# Refining a minibinder against a Thoeris ThsB TIR-like protein

The target is a ThsB TIR-like domain-containing protein, named for the bacterial antiphage system Thoeris.

Target sequence: MAYRNGTYVAFHANGTNRPGGNSDIDYYNLLKAWVGKDDDHFTMNNSHDKASAVRDSSKKETLRASLLERLRNSKNMVLIIGDTTLLDDDWVPFEISSAVDTYEIPIIAVYTQYSTPIRNPAALRSRWPDALATRIDSQKAKVIHIPFKKAALNDAISQFSHNNMPKGPLSFYSDEAYESFGIDG

Starting binder, 94 residues: MKKLQIRERNGLIQLIVRDGDKPPYVEAVLKDGAREAKISVINPVFVDALQLDKEDFLEELEDFFDEHEGESTEALTDALLDFMNDVYEKYKNN

Structure prediction before any mutation:
Amino acid sequence: MAYRNGTYVAFHANGTNRPGGNSDIDYYNLLKAWVGKDDDHFTMNNSHDKASAVRDSSKKETLRASLLERLRNSKNMVLIIGDTTLLDDDWVPFEISSAVDTYEIPIIAVYTQYSTPIRNPAALRSRWPDALATRIDSQKAKVIHIPFKKAALNDAISQFSHNNMPKGPLSFYSDEAYESFGIDG
Amino acid sequence: MKKLQIRERNGLIQLIVRDGDKPPYVEAVLKDGAREAKISVINPVFVDALQLDKEDFLEELEDFFDEHEGESTEALTDALLDFMNDVYEKYKNN
Repeated sequence: MAYRNGTYVAFHANGTNRPGGNSDIDYYNLLKAWVGKDDDHFTMNNSHDKASAVRDSSKKETLRASLLERLRNSKNMVLIIGDTTLLDDDWVPFEISSAVDTYEIPIIAVYTQYSTPIRNPAALRSRWPDALATRIDSQKAKVIHIPFKKAALNDAISQFSHNNMPKGPLSFYSDEAYESFGIDG
Repeated sequence: MKKLQIRERNGLIQLIVRDGDKPPYVEAVLKDGAREAKISVINPVFVDALQLDKEDFLEELEDFFDEHEGESTEALTDALLDFMNDVYEKYKNN
């Protein structure tokens, strides 16, 4: 069995790494700070490289190889779902299909606009990229759905891995878990 | 060691996974009129934890919903809870 101990973070990059842009990079930086892990254990593809590769097929193949290498070393994938996630019709779908179909790791879906308990993830279907929705419908994706909260993210990254997956695509924390996280609603 | 807990809340039946001291999580929710949703959320952890044959359990669950087609929300919820508890009690010591 290959040694896997990292977390890969997938998000829509809006063409810049600058703070305050219309992309999820600001949320990625916050999650990275919450988790407190070094770059070896909490990785993502550079958002500038993603934007460049959309326009250049040679760069696209290089970035895909880098993405697959990082996913091979990952035990889980955090998918940041925000306002612009559906606009990404290239990289986020590729990251999802690679994680689910090739590397069979769980997805931790974290929703930037939710700070209270998520108790009905199926109701969030309109926020899912097609690649995710298809794999949820087929039950291929193993997904825990969480609000944008530090305690929930840290537990999900610690608890769920290729060696300890949710068995289904629509998992969410119990009320007891949310109470232990201090998350009200 | 993972264990499955069945809990009813707000008209929904939750299949909760407990694994020692870890925060527990819900693998499946069954609700009134959600026949199509039940197929997409059937929780294999319930099957694994009780050592059930997955195909046999899914057939029993489909038969249960066919048998209760057209029943009120309240009657279906009560019957489903009884059905799941009977399965749990029958197999909990496997």

The site centers on the target's Ser171–Tyr173 strand, flanked by a loop carrying Lys167 and a helix carrying Asp175 and Glu176. The binder lays its third strand alongside, hydrogen bonding backbone to backbone. None of these binders has been made or tested, so every structure and outcome is a prediction.

## Arg18 to Asn

Problem: What does asparagine in place of Arg18 do in the binder's second strand?

Solution: The mutant is predicted to bind far worse. Arg18 forms a salt bridge with target Glu176, whereas the mutant has no reliable placement on the target. Short, uncharged asparagine may lack the reach to engage that glutamate.

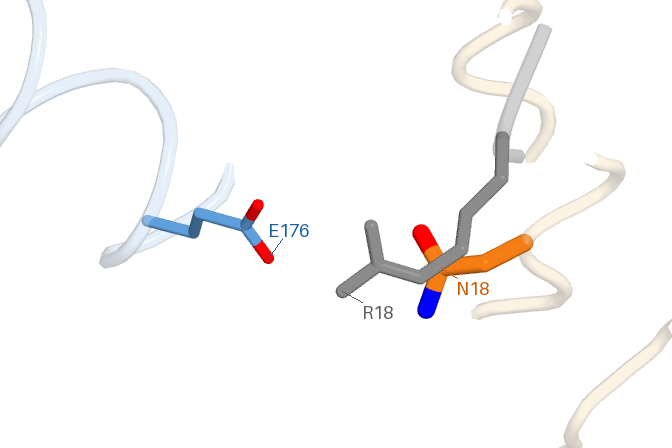
Asn18 overlaid on the earlier pose near Glu176, with the old side chain gray, the new orange and the target blue. Here and below, any dashes link polar atoms that lie close in one sampled model; only those that persist from model to model count as bonds in the text.

## Gln14 to Leu

Problem: How does the same strand take leucine in place of Gln14?

Solution: It scores far below the starting design. Gln14 only grazes target Phe172. Leucine might seem a natural partner for an aromatic ring, yet no convincing complex emerges, and so faint a contact does not explain why.

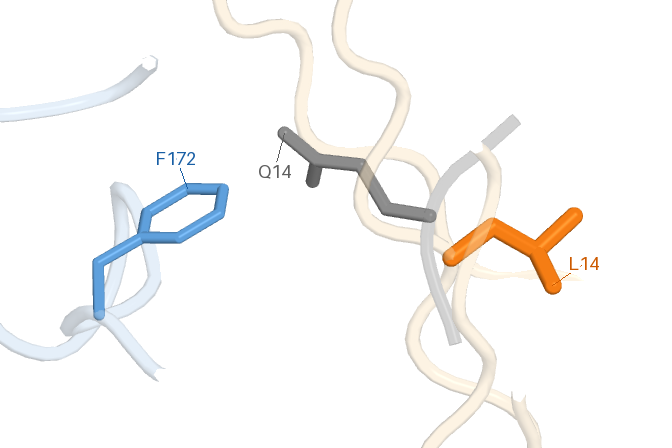
Leu14 overlaid on the earlier pose near target Phe172.

## Val45 to Ala

Problem: What follows from alanine in place of Val45, in the binder's first helix?

Solution: The swap is predicted to be very damaging. Val45 rests against target Lys167, whose long hydrocarbon stem offers a greasy surface. Alanine probably covers too little of it, and the binding mode becomes uncertain.

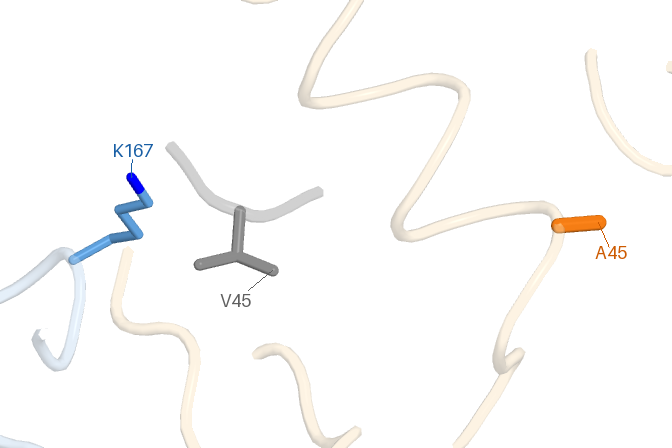
Ala45 overlaid on the earlier pose near target Lys167.

## Ile16 to His

Problem: How does histidine in place of Ile16 fare in the binder's second strand?

Solution: This is a much poorer predicted binder. Ile16 just brushes target Ser174, and the mutant finds no dependable pose. Losing a branched, strand-favoring residue may unsettle the sheet, though the contacts reveal little.

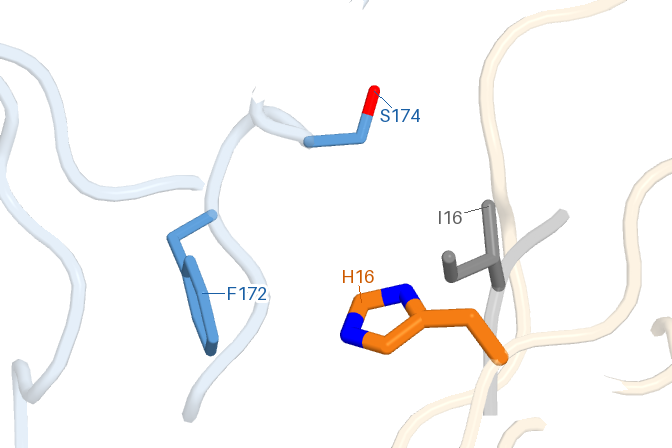
His16 overlaid on the earlier pose near target Phe172 and Ser174.

## Lys22 to Phe, Val45 to Glu

Problem: What about phenylalanine in place of the binder's loop residue Lys22, with glutamate in place of Val45?

Solution: The pair is predicted to be strongly deleterious. Lys22 lies against target Gln159 and Val45 against target Lys167, while the mutant cannot be placed with confidence. Glutamate could in principle pair with lysine, but it sacrifices nonpolar surface. Either swap could be responsible.

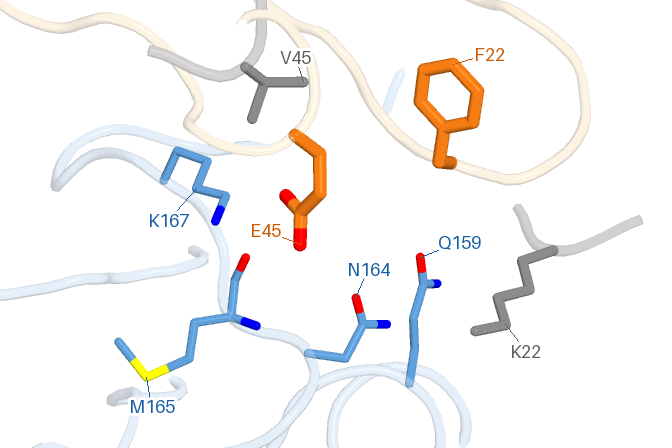
Phe22 and Glu45 overlaid on the earlier pose near target Gln159, Asn164, Met165 and Lys167.

## Pro24 to Ala, Val41 to Ala

Problem: What happens with alanine in place of both Pro24, just before the binder's third strand, and Val41, in its first helix?

Solution: Predicted binding is far worse. Pro24 hydrogen bonds through its backbone to target Ser174 and nestles against Glu176 and Ala177; Val41 contacts target Leu170. The mutant's pose is unresolved, perhaps through lost loop rigidity, lost packing or both.

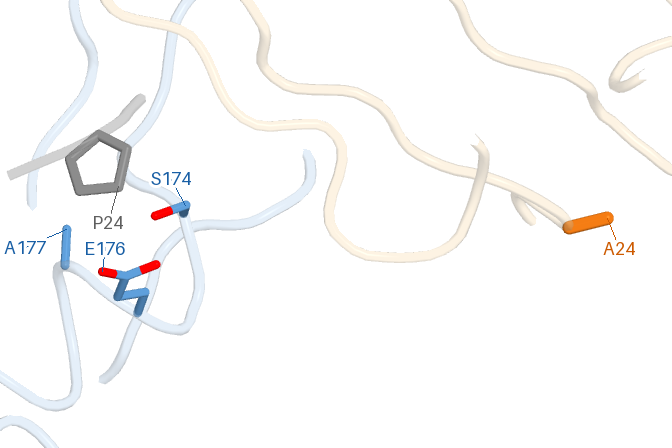
Ala24 overlaid on the earlier pose near target Ser174, Glu176 and Ala177.

## Glu27 to Ile

Problem: How does the binder's third strand respond to isoleucine in place of Glu27?

Solution: The mutant scores far below the start. Glu27 hydrogen bonds to target Ser171 and the backbone of Lys167 and Gly168. Isoleucine's side chain can make none of these bonds, a likely reason that no credible pose remains.

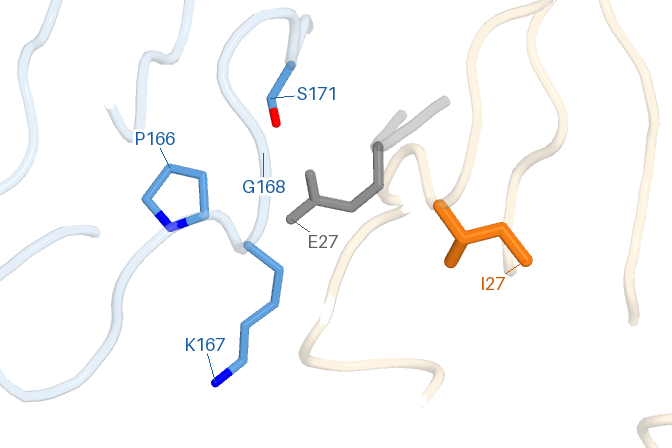
Ile27 overlaid on the earlier pose near target Pro166, Lys167, Gly168 and Ser171.

## Ile42 to Leu

Problem: Does leucine in place of Ile42 matter in the binder's first helix?

Solution: It is predicted to bind much worse. Ile42 makes only glancing contact with target Gln139, yet its isomer leaves the docking uncertain. The contacts offer no explanation.

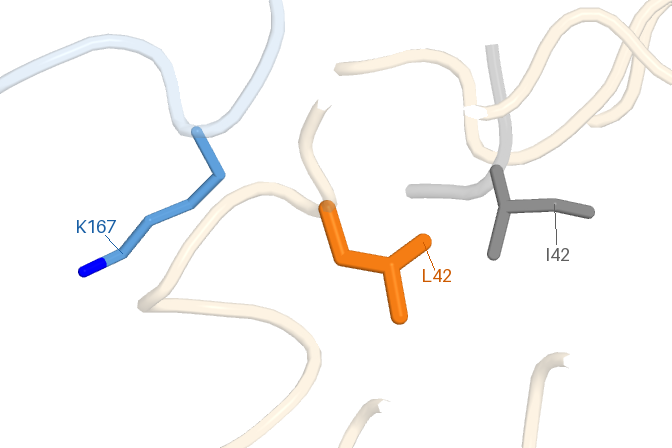
Leu42 overlaid on the earlier pose near target Lys167.

## Gln5 to Glu, Leu76 to Ala

Problem: What comes of glutamate in place of Gln5, in the binder's first strand, and alanine in place of Leu76, in its third helix?

Solution: The mutant is a better predicted binder and becomes the best design so far. Neither position holds a steady target contact before or after. Elsewhere, binder Ser40 loses its backbone hydrogen bond to target Gln139, and binder Asp48 its salt bridge to Lys167. The gain is unexplained and cannot be assigned to either swap.

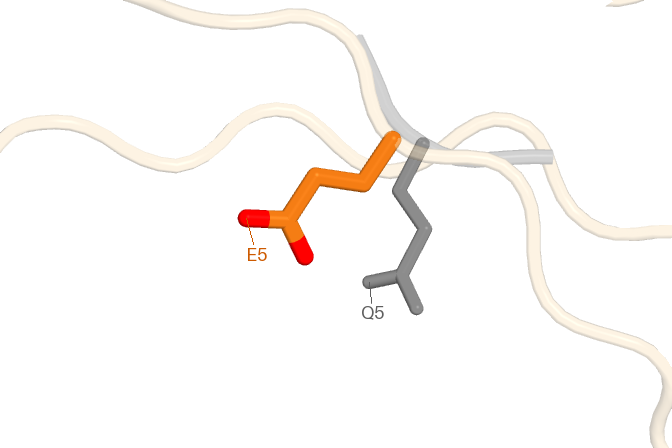
Glu5, with no target residue close enough to draw.

## Asn10 to Asp

Problem: What does aspartate in place of Asn10 do in a binder loop?

Solution: The swap is predicted to be beneficial and is carried forward. Neither residue touches the target consistently, but the binder shifts its pose, suggesting an indirect effect.

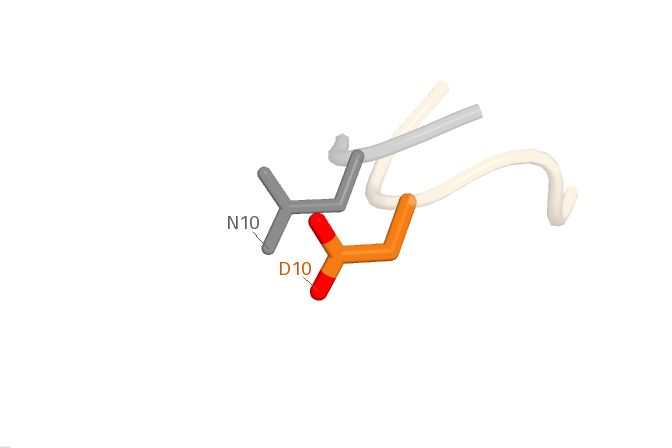
Asp10, with no target residue close enough to draw.

## Ile16 to Trp, Glu27 to Phe

Problem: How do the binder's strands take tryptophan in place of Ile16 and phenylalanine in place of Glu27?

Solution: The mutant scores far below the best design so far. In that design Ile16 leans on target Ser174, and Glu27 hydrogen bonds to the target's Lys167 backbone. With the two rings, no trustworthy pose appears. Crowding, the lost bond or both could be to blame.

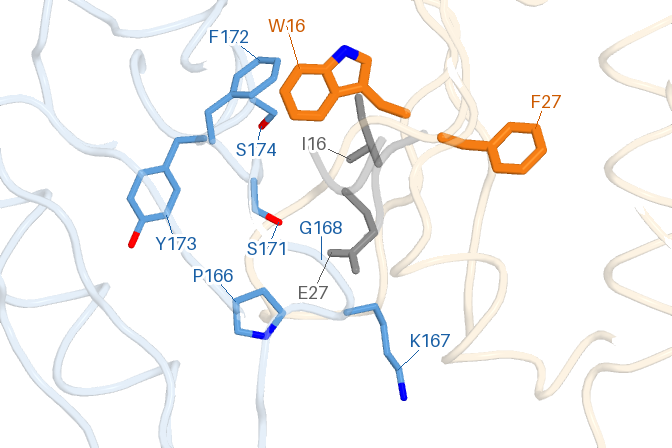
Trp16 and Phe27 overlaid on the earlier pose near target Pro166–Gly168 and Ser171–Ser174.

## Pro23 to Lys, Gln51 to Glu

Problem: What about lysine in place of Pro23 and glutamate in place of Gln51, both in binder loops?

Solution: Together they are predicted to be highly damaging. Pro23 sits against target Asp155, Ala177 and Phe181, and its backbone hydrogen bonds to Gln159; Gln51 has no lasting contact. The mutant lacks a reliable pose, but neither swap can be singled out.

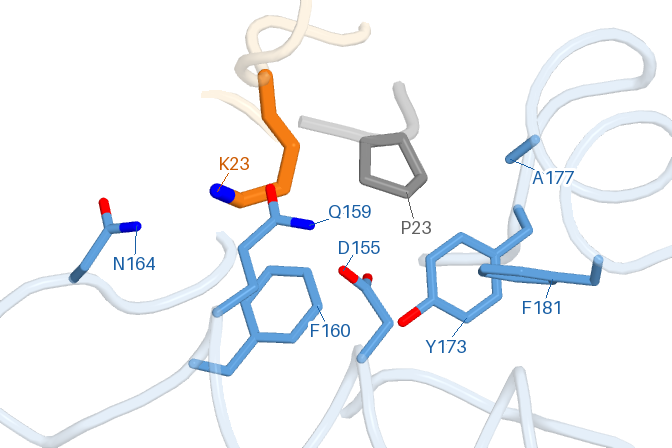
Lys23 overlaid on the earlier pose near target residues including Asp155, Gln159, Ala177 and Phe181.

## Pro44 to Ala

Problem: What follows from alanine in place of Pro44, in the binder's first helix?

Solution: The mutant is predicted to bind far better and becomes the best design so far. Pro44 scarcely reaches target Gln139, whereas Ala44 packs against Lys167 in a shifted pose. Binder Leu12 gains contact with target Asn120 and Phe172, and binder Lys2 comes near the like-charged Lys167. Binder Arg9 stops packing against target Arg119 and Asp175, and Ile16 leaves Ser174. Alanine restores the backbone NH that proline lacks, which may let the helix settle more favorably.

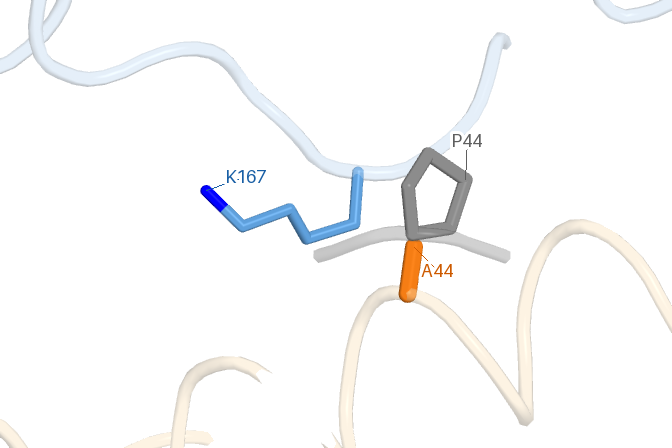
Ala44 near target Lys167, with the old binder overlaid on the new pose.

## Thr73 to Val

Problem: Does valine in place of Thr73 matter in the binder's third helix?

Solution: The swap is predicted to be neutral and is not kept. The two residues are similar in shape, and neither makes steady contact with the target.

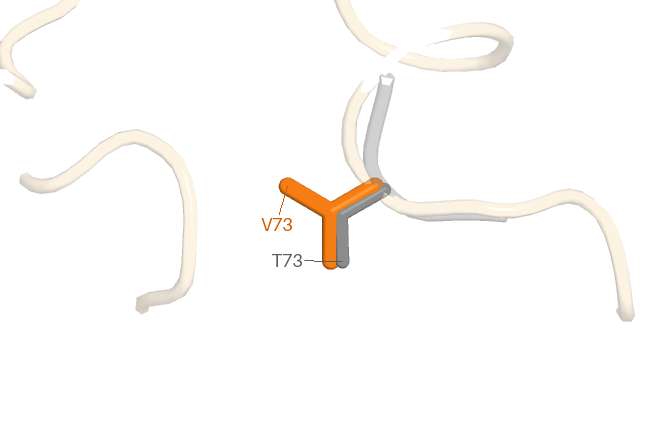
Val73, with no target residue close enough to draw.

## Glu27 to Thr, Ser40 to Ala

Problem: What happens with threonine in place of Glu27, and alanine in place of Ser40 in the binder's first helix?

Solution: The pair is predicted to be tolerated, with no gain to carry forward. Thr27 keeps the hydrogen bond to target Ser171 but gives up the Pro166–Gly168 loop, while position 40 loosens its contact with target Gln139. Binder Ala28 adds a backbone hydrogen bond to target Leu170, and Tyr25 meets Pro166, though Val45 leaves Lys167. Threonine's hydroxyl may supply what isoleucine and phenylalanine lack.

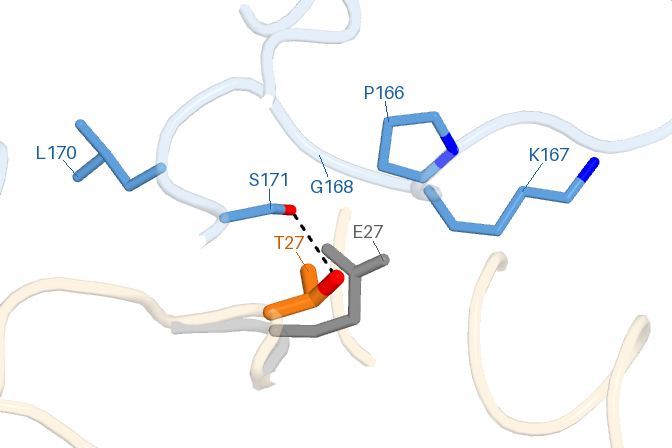
Thr27 near target Pro166, Lys167, Gly168, Leu170 and Ser171.

## Lys2 to Gly, Pro23 to Lys

Problem: How do the binder's loops take glycine in place of Lys2 and lysine in place of Pro23?

Solution: The mutant scores about level with the best design so far, which stays. Gly2 removes a positive charge near target Lys167. Lys23 keeps proline's contacts with target Asp155, Gln159 and Phe181, trading Ala177 for Tyr173. Proline therefore looks dispensable here; the earlier Lys23 result may reflect its partner swap or its parent design.

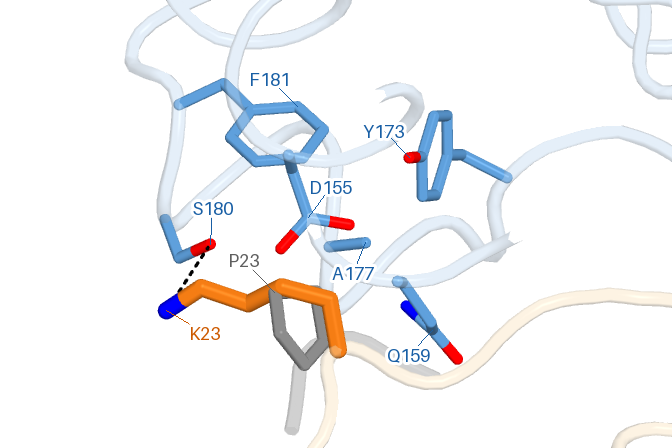
Lys23 near target Asp155, Gln159, Tyr173, Ala177, Ser180 and Phe181.

## Val45 to Ile

Problem: What does isoleucine in place of Val45 do in the binder's first helix?

Solution: Predicted binding is essentially unchanged, and valine stays. Both residues lie against target Lys167, consistent with a preference for a branched hydrophobic side chain larger than alanine.

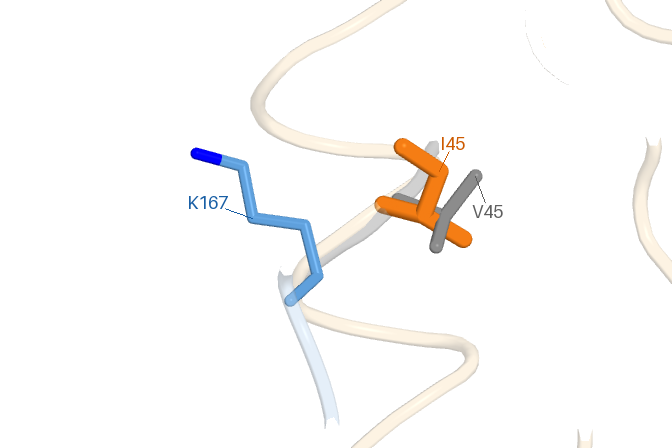
Ile45 near target Lys167.

## Arg18 to Gln, Glu71 to Asp

Problem: What about glutamine in place of Arg18, with aspartate in place of the binder's loop residue Glu71?

Solution: The pair is predicted to be neutral and is set aside. The salt bridge to target Glu176 dwindles to a light touch, and position 71 has no steady contact either way. The bridge thus seems optional in this design. Glutamine's extra length or the intervening swaps may explain the contrast with asparagine.

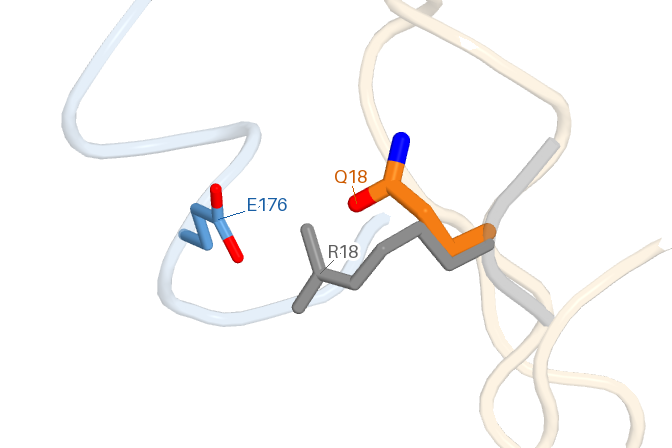
Gln18 near target Glu176.

## What this target wants

The best design overall carries Glu5, Asp10, Ala44 and Ala76. It is predicted to bind far better than the start, with a confidently modelled interface.

Final sequence: MKKLEIRERDGLIQLIVRDGDKPPYVEAVLKDGAREAKISVINAVFVDALQLDKEDFLEELEDFFDEHEGESTEAATDALLDFMNDVYEKYKNN

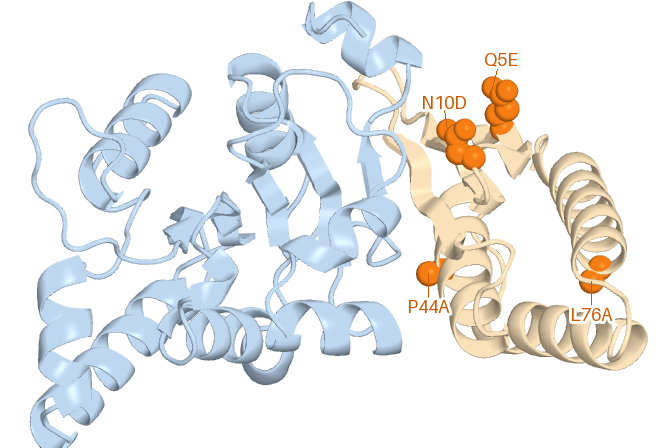
The final complex, with the target pale blue, the binder pale orange and the changed side chains as orange spheres.

The predictions favor a binder whose Pro24 and Val26 make backbone hydrogen bonds to target Ser174 and Phe172. Around this core, binder Tyr25 meets target Gln159, Phe160 and Tyr173, Leu12 covers Phe172, and proline or lysine at 23 contacts Asp155 and Phe181. Position 27 appears to need a hydrogen-bonding side chain, such as glutamate or threonine, for target Ser171.

Against target Lys167, the models favor alanine at 44 and valine or isoleucine at 45, with binder Asp48 supplying a salt bridge. Binder Arg9 and Arg18 pair with target Asp175 and Glu176, though glutamine can stand in at 18.

The predictions argue against proline at 44, a purely hydrophobic residue at 27 and alanine at 45. Asn18, Leu14, His16 and Leu42 also merit caution, although each is modelled only in the starting binder, which may be unusually easy to dislodge.